The target was an acyl dehydratase from Kiloniellaceae.

Target sequence: MHSKYLDEFEAGQAYTTAKASLSEGQILDFAMMYDPQHMHIDHQAAETGPFGGVIASGFQTLSLSFRLFYDLGLIRQTNIIGVGMDELRWTAPVYPKDALQVMARVTEVRPSASKPDRGTLKWYLETINHKGDMVMHVDLIMILRRDPSQA

Starting minibinder sequence: MNKKLKKRIYEFLEKNPSSREKYRELHRRIALEKEDDYRKIAEEVVEIFSEDGLNVSVDDIEKLIKEYNDALGYGDVNLISISQLERLAS

A model of the two together, with the target as the first chain:
Amino acid sequence: MHSKYLDEFEAGQAYTTAKASLSEGQILDFAMMYDPQHMHIDHQAAETGPFGGVIASGFQTLSLSFRLFYDLGLIRQTNIIGVGMDELRWTAPVYPKDALQVMARVTEVRPSASKPDRGTLKWYLETINHKGDMVMHVDLIMILRRDPSQA
Amino acid sequence: MNKKLKKRIYEFLEKNPSSREKYRELHRRIALEKEDDYRKIAEEVVEIFSEDGLNVSVDDIEKLIKEYNDALGYGDVNLISISQLERLAS
């Protein structure tokens, strides 16, 4: 797919990403740097805990989910800036080698009233694993360029 | 933790695609709507299971879900995901 201007999106448009997995080593490395909670970094503690093994940090799952979304190529050259995220929830654990895929849906397209070259684009992202479990969801908010021929 | 019940549920869901899909949608709905009534959740689970012939009591399912969420120690109610049932049943 190619980069789209704001004007090429409308609410309800949906996209499905490629799949990716995290190795156990990737999970441990992320936990060592950013999220050293026992369920992410300590095999012995995690194995006897409520998850039955080491699971990925939620922050890592979010980061991979954005990577999968970004690789759709829809916003590479038209995104001005990310504004924020709303309603982030981690809804199931992510185990090593789980295949993750993102389903992304446009929820709002709003041209700027004051700046005719841009506007707001909102997305609902849902990440699923190979068993069909939803492992997280989040609303993304970003500012995109409008088509200069349409401004 | 009731490993035998978890194993029965996991094996049932693997054998019954319609029930598996309904269970997956229930898990998703509970998360999105932030459903927190264990009894109601358990009744919906039992209804899904009974449609394809798994007969378990509402009390057993409610207890399973409550024990799982008590072990996690946080406020939002989580239905056990299918990949998690696989891990905990082994």
């Amino acid at each position: 797919m190619h980069s789209k201007y704001l004007d090429e999106f409308e609410a309800g448009q949906a996209y499905t990403t490629a799949k990716a997995s995290l190795s156990e080593g990737q999970i441990l490395d992320f936990a060592m740097m950013y999220d050293p909670q026992h369920m992410h970094i300590d095999h012995q503690a995690a194995e006897t805990g409520p998850f039955g093994g080491v699971i990925a940090s939620g922050f890592q799952t979010l980061s991979l989910s954005f990577r999968l979304f970004y690789d759709l190529g829809l916003i590479r050259q038209t995104n001005i800036i990310g504004v924020g995220m709303d309603e982030l929830r981690w809804t199931a654990p992510v185990y090593p080698k789980d295949a993750l895929q993102v389903m992304a849906r446009v929820t709002e397209v709003r041209p700027s009233a004051s700046k005719p070259d841009r506007g707001t684009l909102k997305w609902y992202l849902e990440t699923i694993n190979h068993k069909g479990d939803m492992v997280m969801h989040v609303d993304l908010i970003m500012i995109l360029r409008r088509d200069p021929s349409q401004a | 933790m009731n490993k035998k019940l978890k194993k029965r549920i996991y094996e049932f869901l693997e054998k019954n695609p319609s029930s598996r899909e309904k269970y997956r949608e229930l898990h998703r709905r509970i998360a999105l709507e932030k459903e927190d009534d264990y009894r109601k959740i358990a009744e919906e689970v039992v209804e899904i299971f009974s449609e394809d012939g798994l007969n378990v009591s509402v009390d057993d399912i409610e207890k399973l879900i409550k024990e799982y969420n008590d072990a996690l120690g946080y406020g939002d109610v989580n239905l056990i995901s299918i990949s998690q049932l696989e891990r905990l049943a082994s």

All structures and binding outcomes described here were predicted by a model, not measured.

The first mutant combined D76H and Q84M. In the starting design, which served as the baseline, the binder's loop residue Asp76 formed a salt bridge with target Arg89, and Gln84 in helix 5 rested against target Pro93. The mutant scored level with the baseline and was not kept. His76 lay against Arg89 without the salt bridge, while Met84 touched both Pro93 and target Phe51. The added nonpolar contact may have offset the lost charge pair.

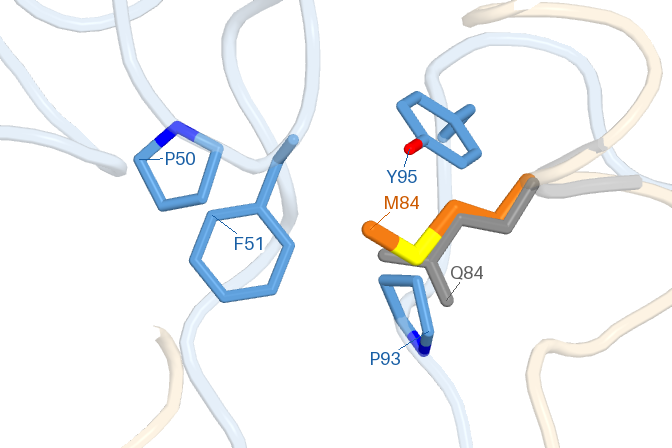
Q84M near target Phe51, Pro93 and Tyr95, with the old side chain gray, the new one orange and target residues blue. Here and below, any dashes link polar atoms that lie close in one sampled model; some don't hold up in repeat predictions, and the text doesn't count them.

Next came Y10I and L32I. Binder Tyr10, in helix 1, had hydrogen-bonded to target Lys131, and Leu32, in helix 2, had contacted target Met134 and His137. This pair scored below the baseline. Ile10 made no steady contact, Ile32 kept only Met134, and binder Glu14 lost its salt bridge to Lys131. Either the looser hold on that lysine or the altered shape at position 32 could have been responsible.

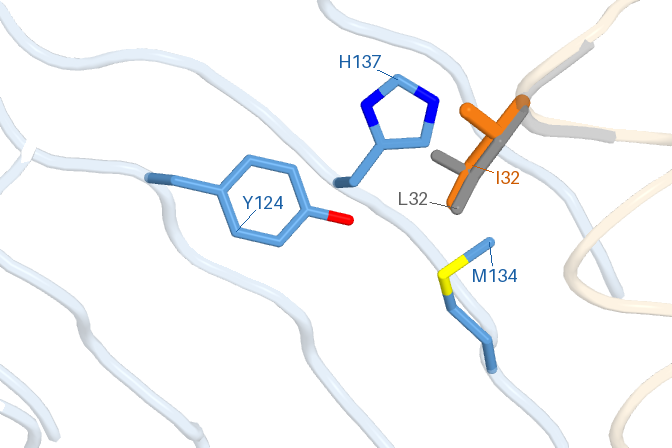
L32I beside target Tyr124, Met134 and His137.

E86M and R87E changed neighbors in binder helix 5, where Glu86 paired with target Lys131 and Arg87 leaned on target Tyr95. The score was essentially unchanged, and the baseline stayed. Met86 touched the lysine without a salt bridge, and Glu87 still met the tyrosine despite its reversed charge, suggesting that neither original charge was essential.

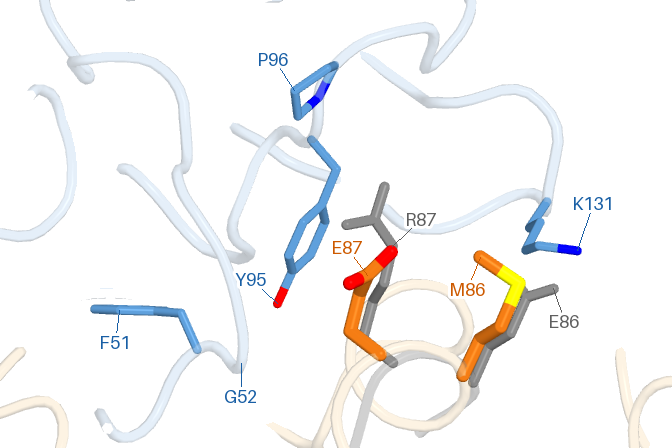
E86M and R87E with target Tyr95 and Lys131.

L88M replaced a leucine in binder helix 5 that sat against target Phe51. It scored on a par with the baseline and was set aside. Met88 only grazed target Pro50, so the leucine's contact with the aromatic ring had probably contributed little.

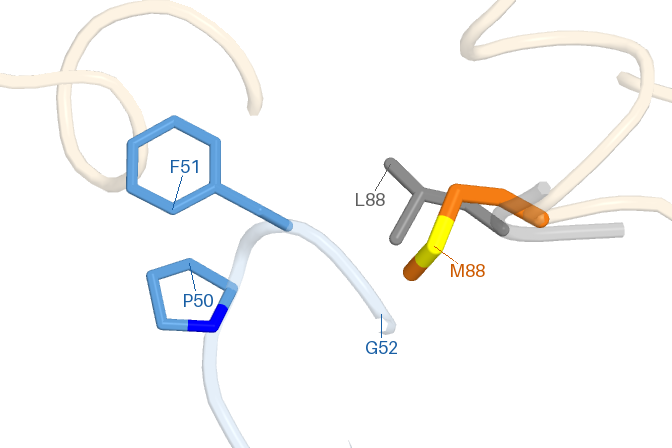
L88M near target Pro50, Phe51 and Gly52.

L72S was tried together with N78Q. Leu72, in binder helix 4, lay against target Pro50 and Phe51, while the loop residue Asn78 scarcely reached target Thr91. The mutant scored above the baseline and took its place. Ser72 retained both partners, Gln78 settled against Thr91, and binder Tyr74 and Arg87 gained contacts with target Phe51 and Gly52, respectively. Glutamine's extra methylene may have closed a gap, although neither mutation was tested alone.

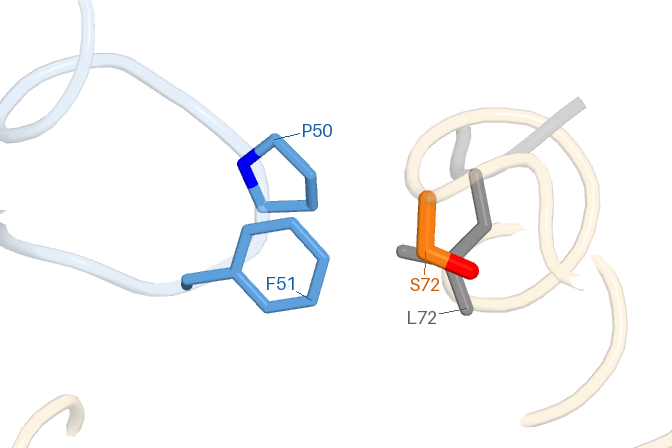
L72S facing target Pro50 and Phe51.

On this new baseline, R28V was paired with Q78I. Arg28, in binder helix 2, lay across target Glu126 and Met134 and formed a salt bridge with the glutamate; Gln78 touched target Thr91. The result scored far below the baseline. Ile78 still met Thr91, but Val28 reached only Met134. Losing the charge pair was a plausible cause, since valine is short and neutral, though Ile78 may have shared the blame.

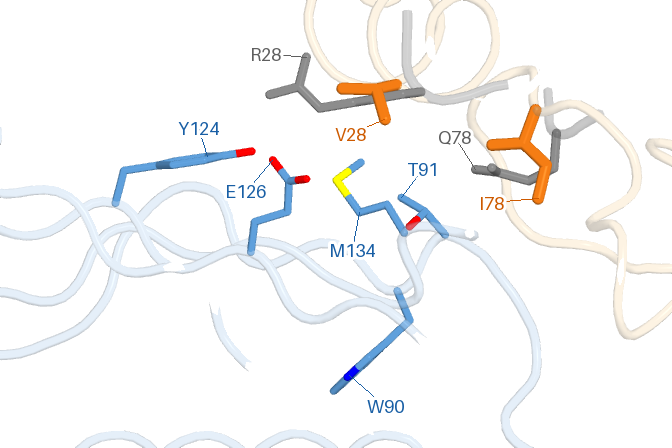
R28V and Q78I with target Thr91, Glu126 and Met134.

Y74M exchanged a binder loop tyrosine that contacted target Phe51. The score hardly moved, and tyrosine was retained. Met74 merely brushed target Trp90, which implied that the contact between the two aromatic residues was dispensable.

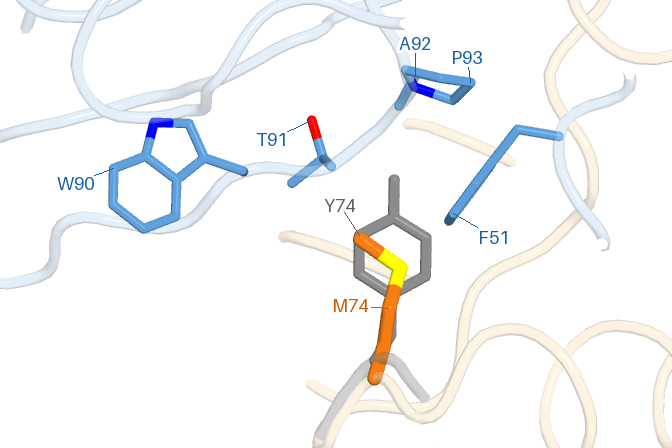
Y74M among target Phe51, Trp90 and Thr91.

A31H altered an alanine in binder helix 2 that sat against target Thr91. This mutant scored below the baseline. His31 preserved the contact and added a hydrogen bond to the threonine's backbone, so the contacts did not explain the decline. The larger ring may have been awkward to accommodate.

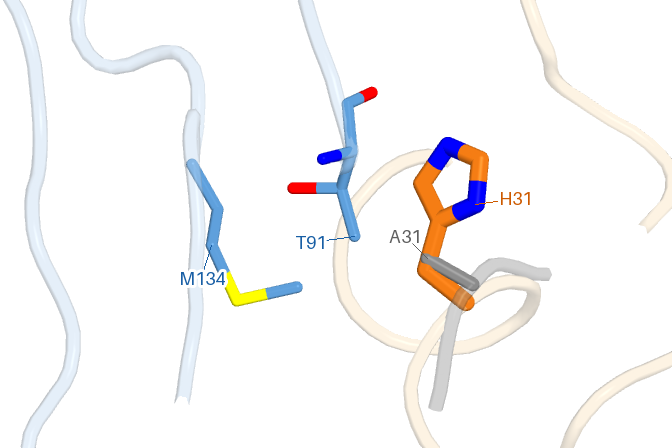
A31H beside target Thr91 and Met134.

L88Y returned to binder Leu88, which by now only skimmed target Pro50, Phe51 and Gly52. It scored about even with the baseline and was not adopted. Tyr88 hydrogen-bonded to the backbone of Pro50, but at the fringe of an interface such a bond may simply replace one to water.

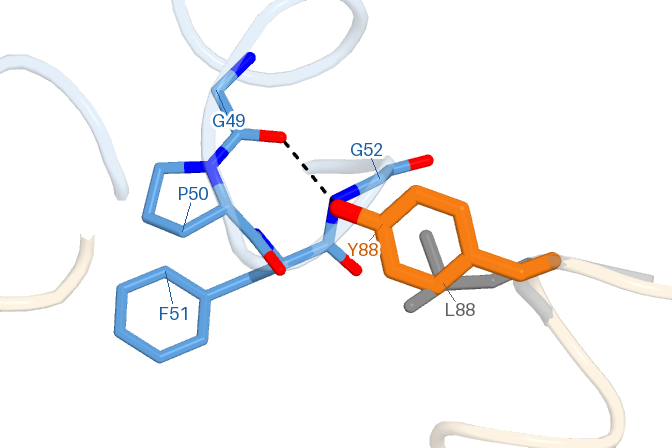
L88Y along the target loop from Gly49 to Gly52.

Another mutant carried S72I and Q84E. Binder Ser72 touched target Pro50 and Phe51, while Gln84 contacted target Pro93 and, in this baseline, hydrogen-bonded to the Pro50 backbone. The pair scored neither above nor below the baseline, which stood. Ile72 kept only Phe51; Glu84 stayed on Pro93 and traded its Pro50 bond for one to target Tyr95. Gains and losses may have cancelled.

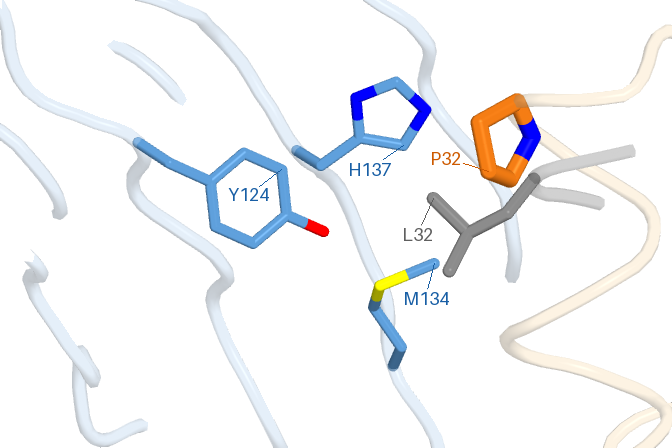
Q84E with target Pro50, Pro93 and Tyr95.

R28N changed only binder Arg28, the partner of target Glu126 and Met134. The score fell far below the baseline. Asn28 touched Met134 and hydrogen-bonded to its backbone but did not reach Glu126. Together with the valine mutant, this pointed to the Glu126 interaction as something a nearby hydrogen bond could not replace.

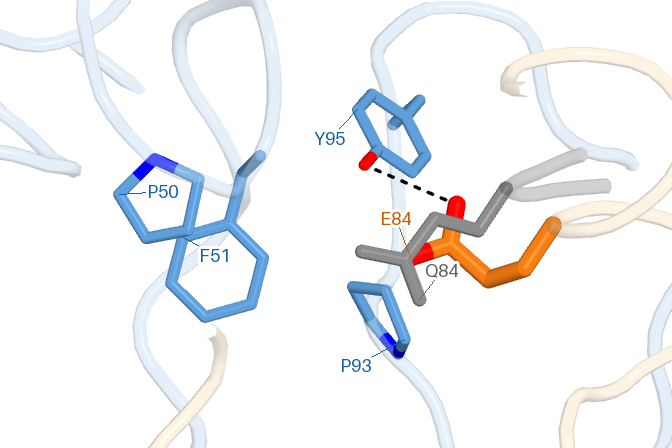
R28N near target Glu126 and Met134.

With Q84T, the binder gave up the glutamine that bonded to the backbone of target Pro50 and touched Pro93. Scoring above the baseline, this mutation was carried forward. Thr84 hydrogen-bonded to target Tyr95, and neighboring binder Ser83 came against the same tyrosine. Glu84 had also bonded to Tyr95 without a net gain, albeit alongside S72I, so threonine's compact, uncharged side chain may have mattered as well as the bond.

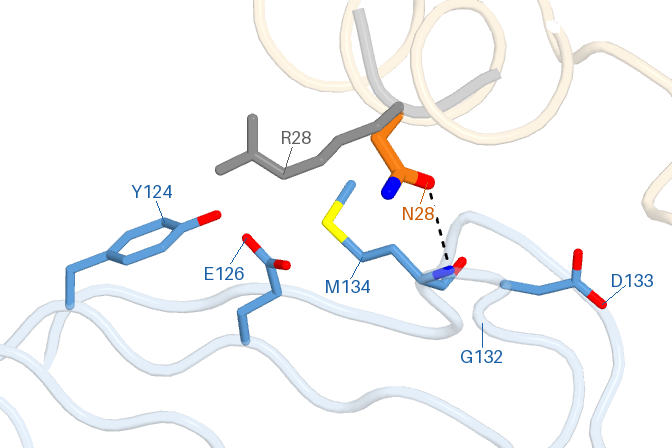
Q84T with target Pro50, Pro93 and Tyr95.

R28Q and L32E were then combined in binder helix 2, where Arg28 engaged target Glu126 and Met134, and Leu32 contacted target Met134 and His137. Together they scored below the baseline. Gln28 kept Met134 and held Glu126 through a hydrogen bond, while Glu32 bonded to target Tyr124 but brought a negative charge close to Glu126. Removing a positive charge and adding a negative one probably suited this acidic spot poorly, though the two effects could not be separated.

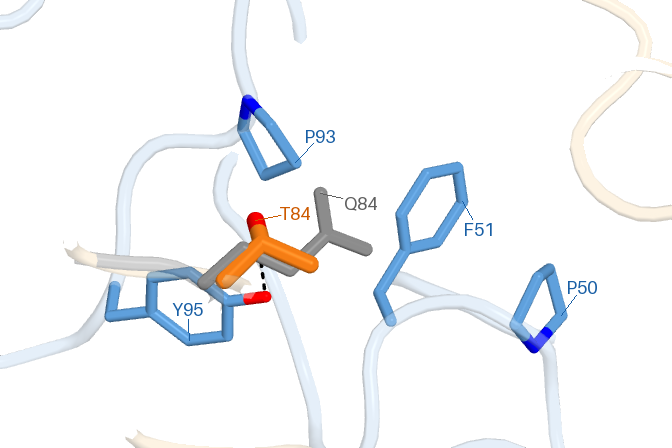
R28Q and L32E with target Tyr124, Glu126, Met134 and His137.

R24N shortened an arginine in binder helix 2 that lay over target Gly132. It scored above the baseline and was kept. Asn24 maintained that contact and added hydrogen bonds to the backbones of target Lys131 and Gly132. Glycine leaves the main chain accessible, and the short amide seemed well placed to use it. Elsewhere, binder Leu32 shifted from target Met134 to Tyr124, and binder Tyr74 gained contact with target Trp90.

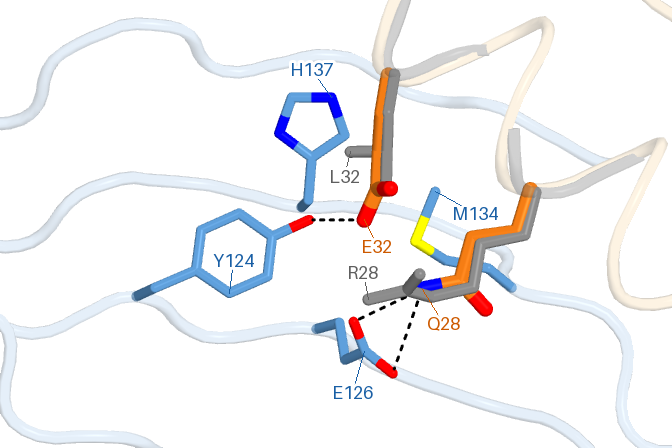
R24N beside target Lys131, Gly132 and Asp133.

E86Q neutralized binder Glu86, which formed a salt bridge with target Lys131. The mutant scored much like the baseline and did not replace it. Gln86 made only glancing contact with the lysine, suggesting, as Met86 had, that this salt bridge added little.

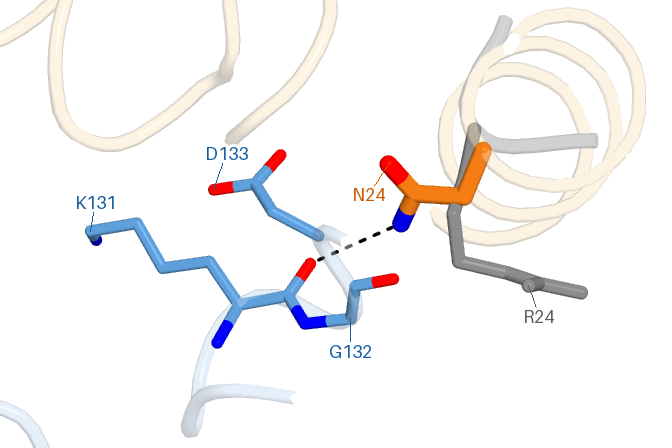
E86Q next to target Lys131.

The best design carried R24N, L72S, N78Q and Q84T. It scored far above the starting design, and its interface was predicted with confidence.

Final sequence: MNKKLKKRIYEFLEKNPSSREKYNELHRRIALEKEDDYRKIAEEVVEIFSEDGLNVSVDDIEKLIKEYNDASGYGDVQLISISTLERLAS

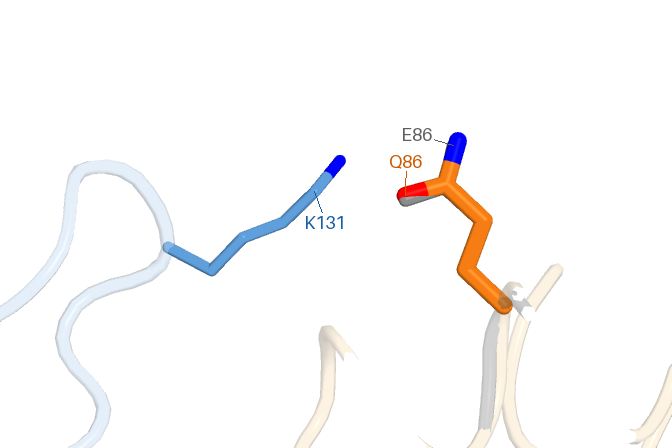

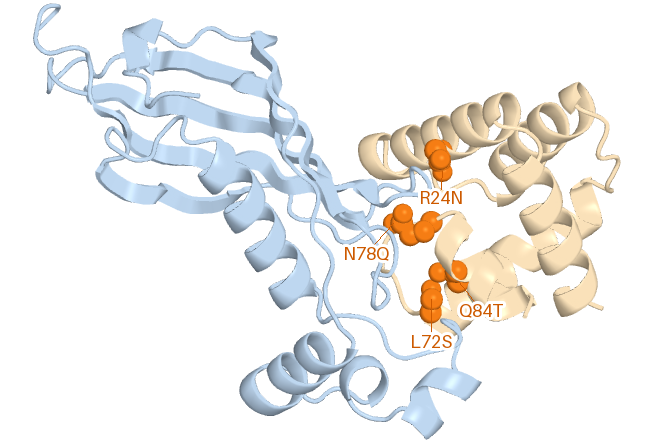

The whole final complex, with the target pale blue, the binder pale orange and the mutated side chains as orange spheres.

For this target, the predictions favored a long, positively charged side chain at binder position 28 to pair with target Glu126; every mutant lacking that arginine scored lower. Nearby, they favored a small residue at 31 against target Thr91 and leucine at 32 against target Tyr124 and His137. Short, neutral polar side chains suited the target's loops: asparagine at binder position 24 for the backbone of target Lys131 and Gly132, and threonine at 84 for target Tyr95. Binder Ser72 and Gln78 were favored as a pair, while positions 74, 76, 86, 87 and 88 tolerated the replacements tried. The predictions argued against bulk at 31, against proline at 32, and less certainly against isoleucine or an acid there.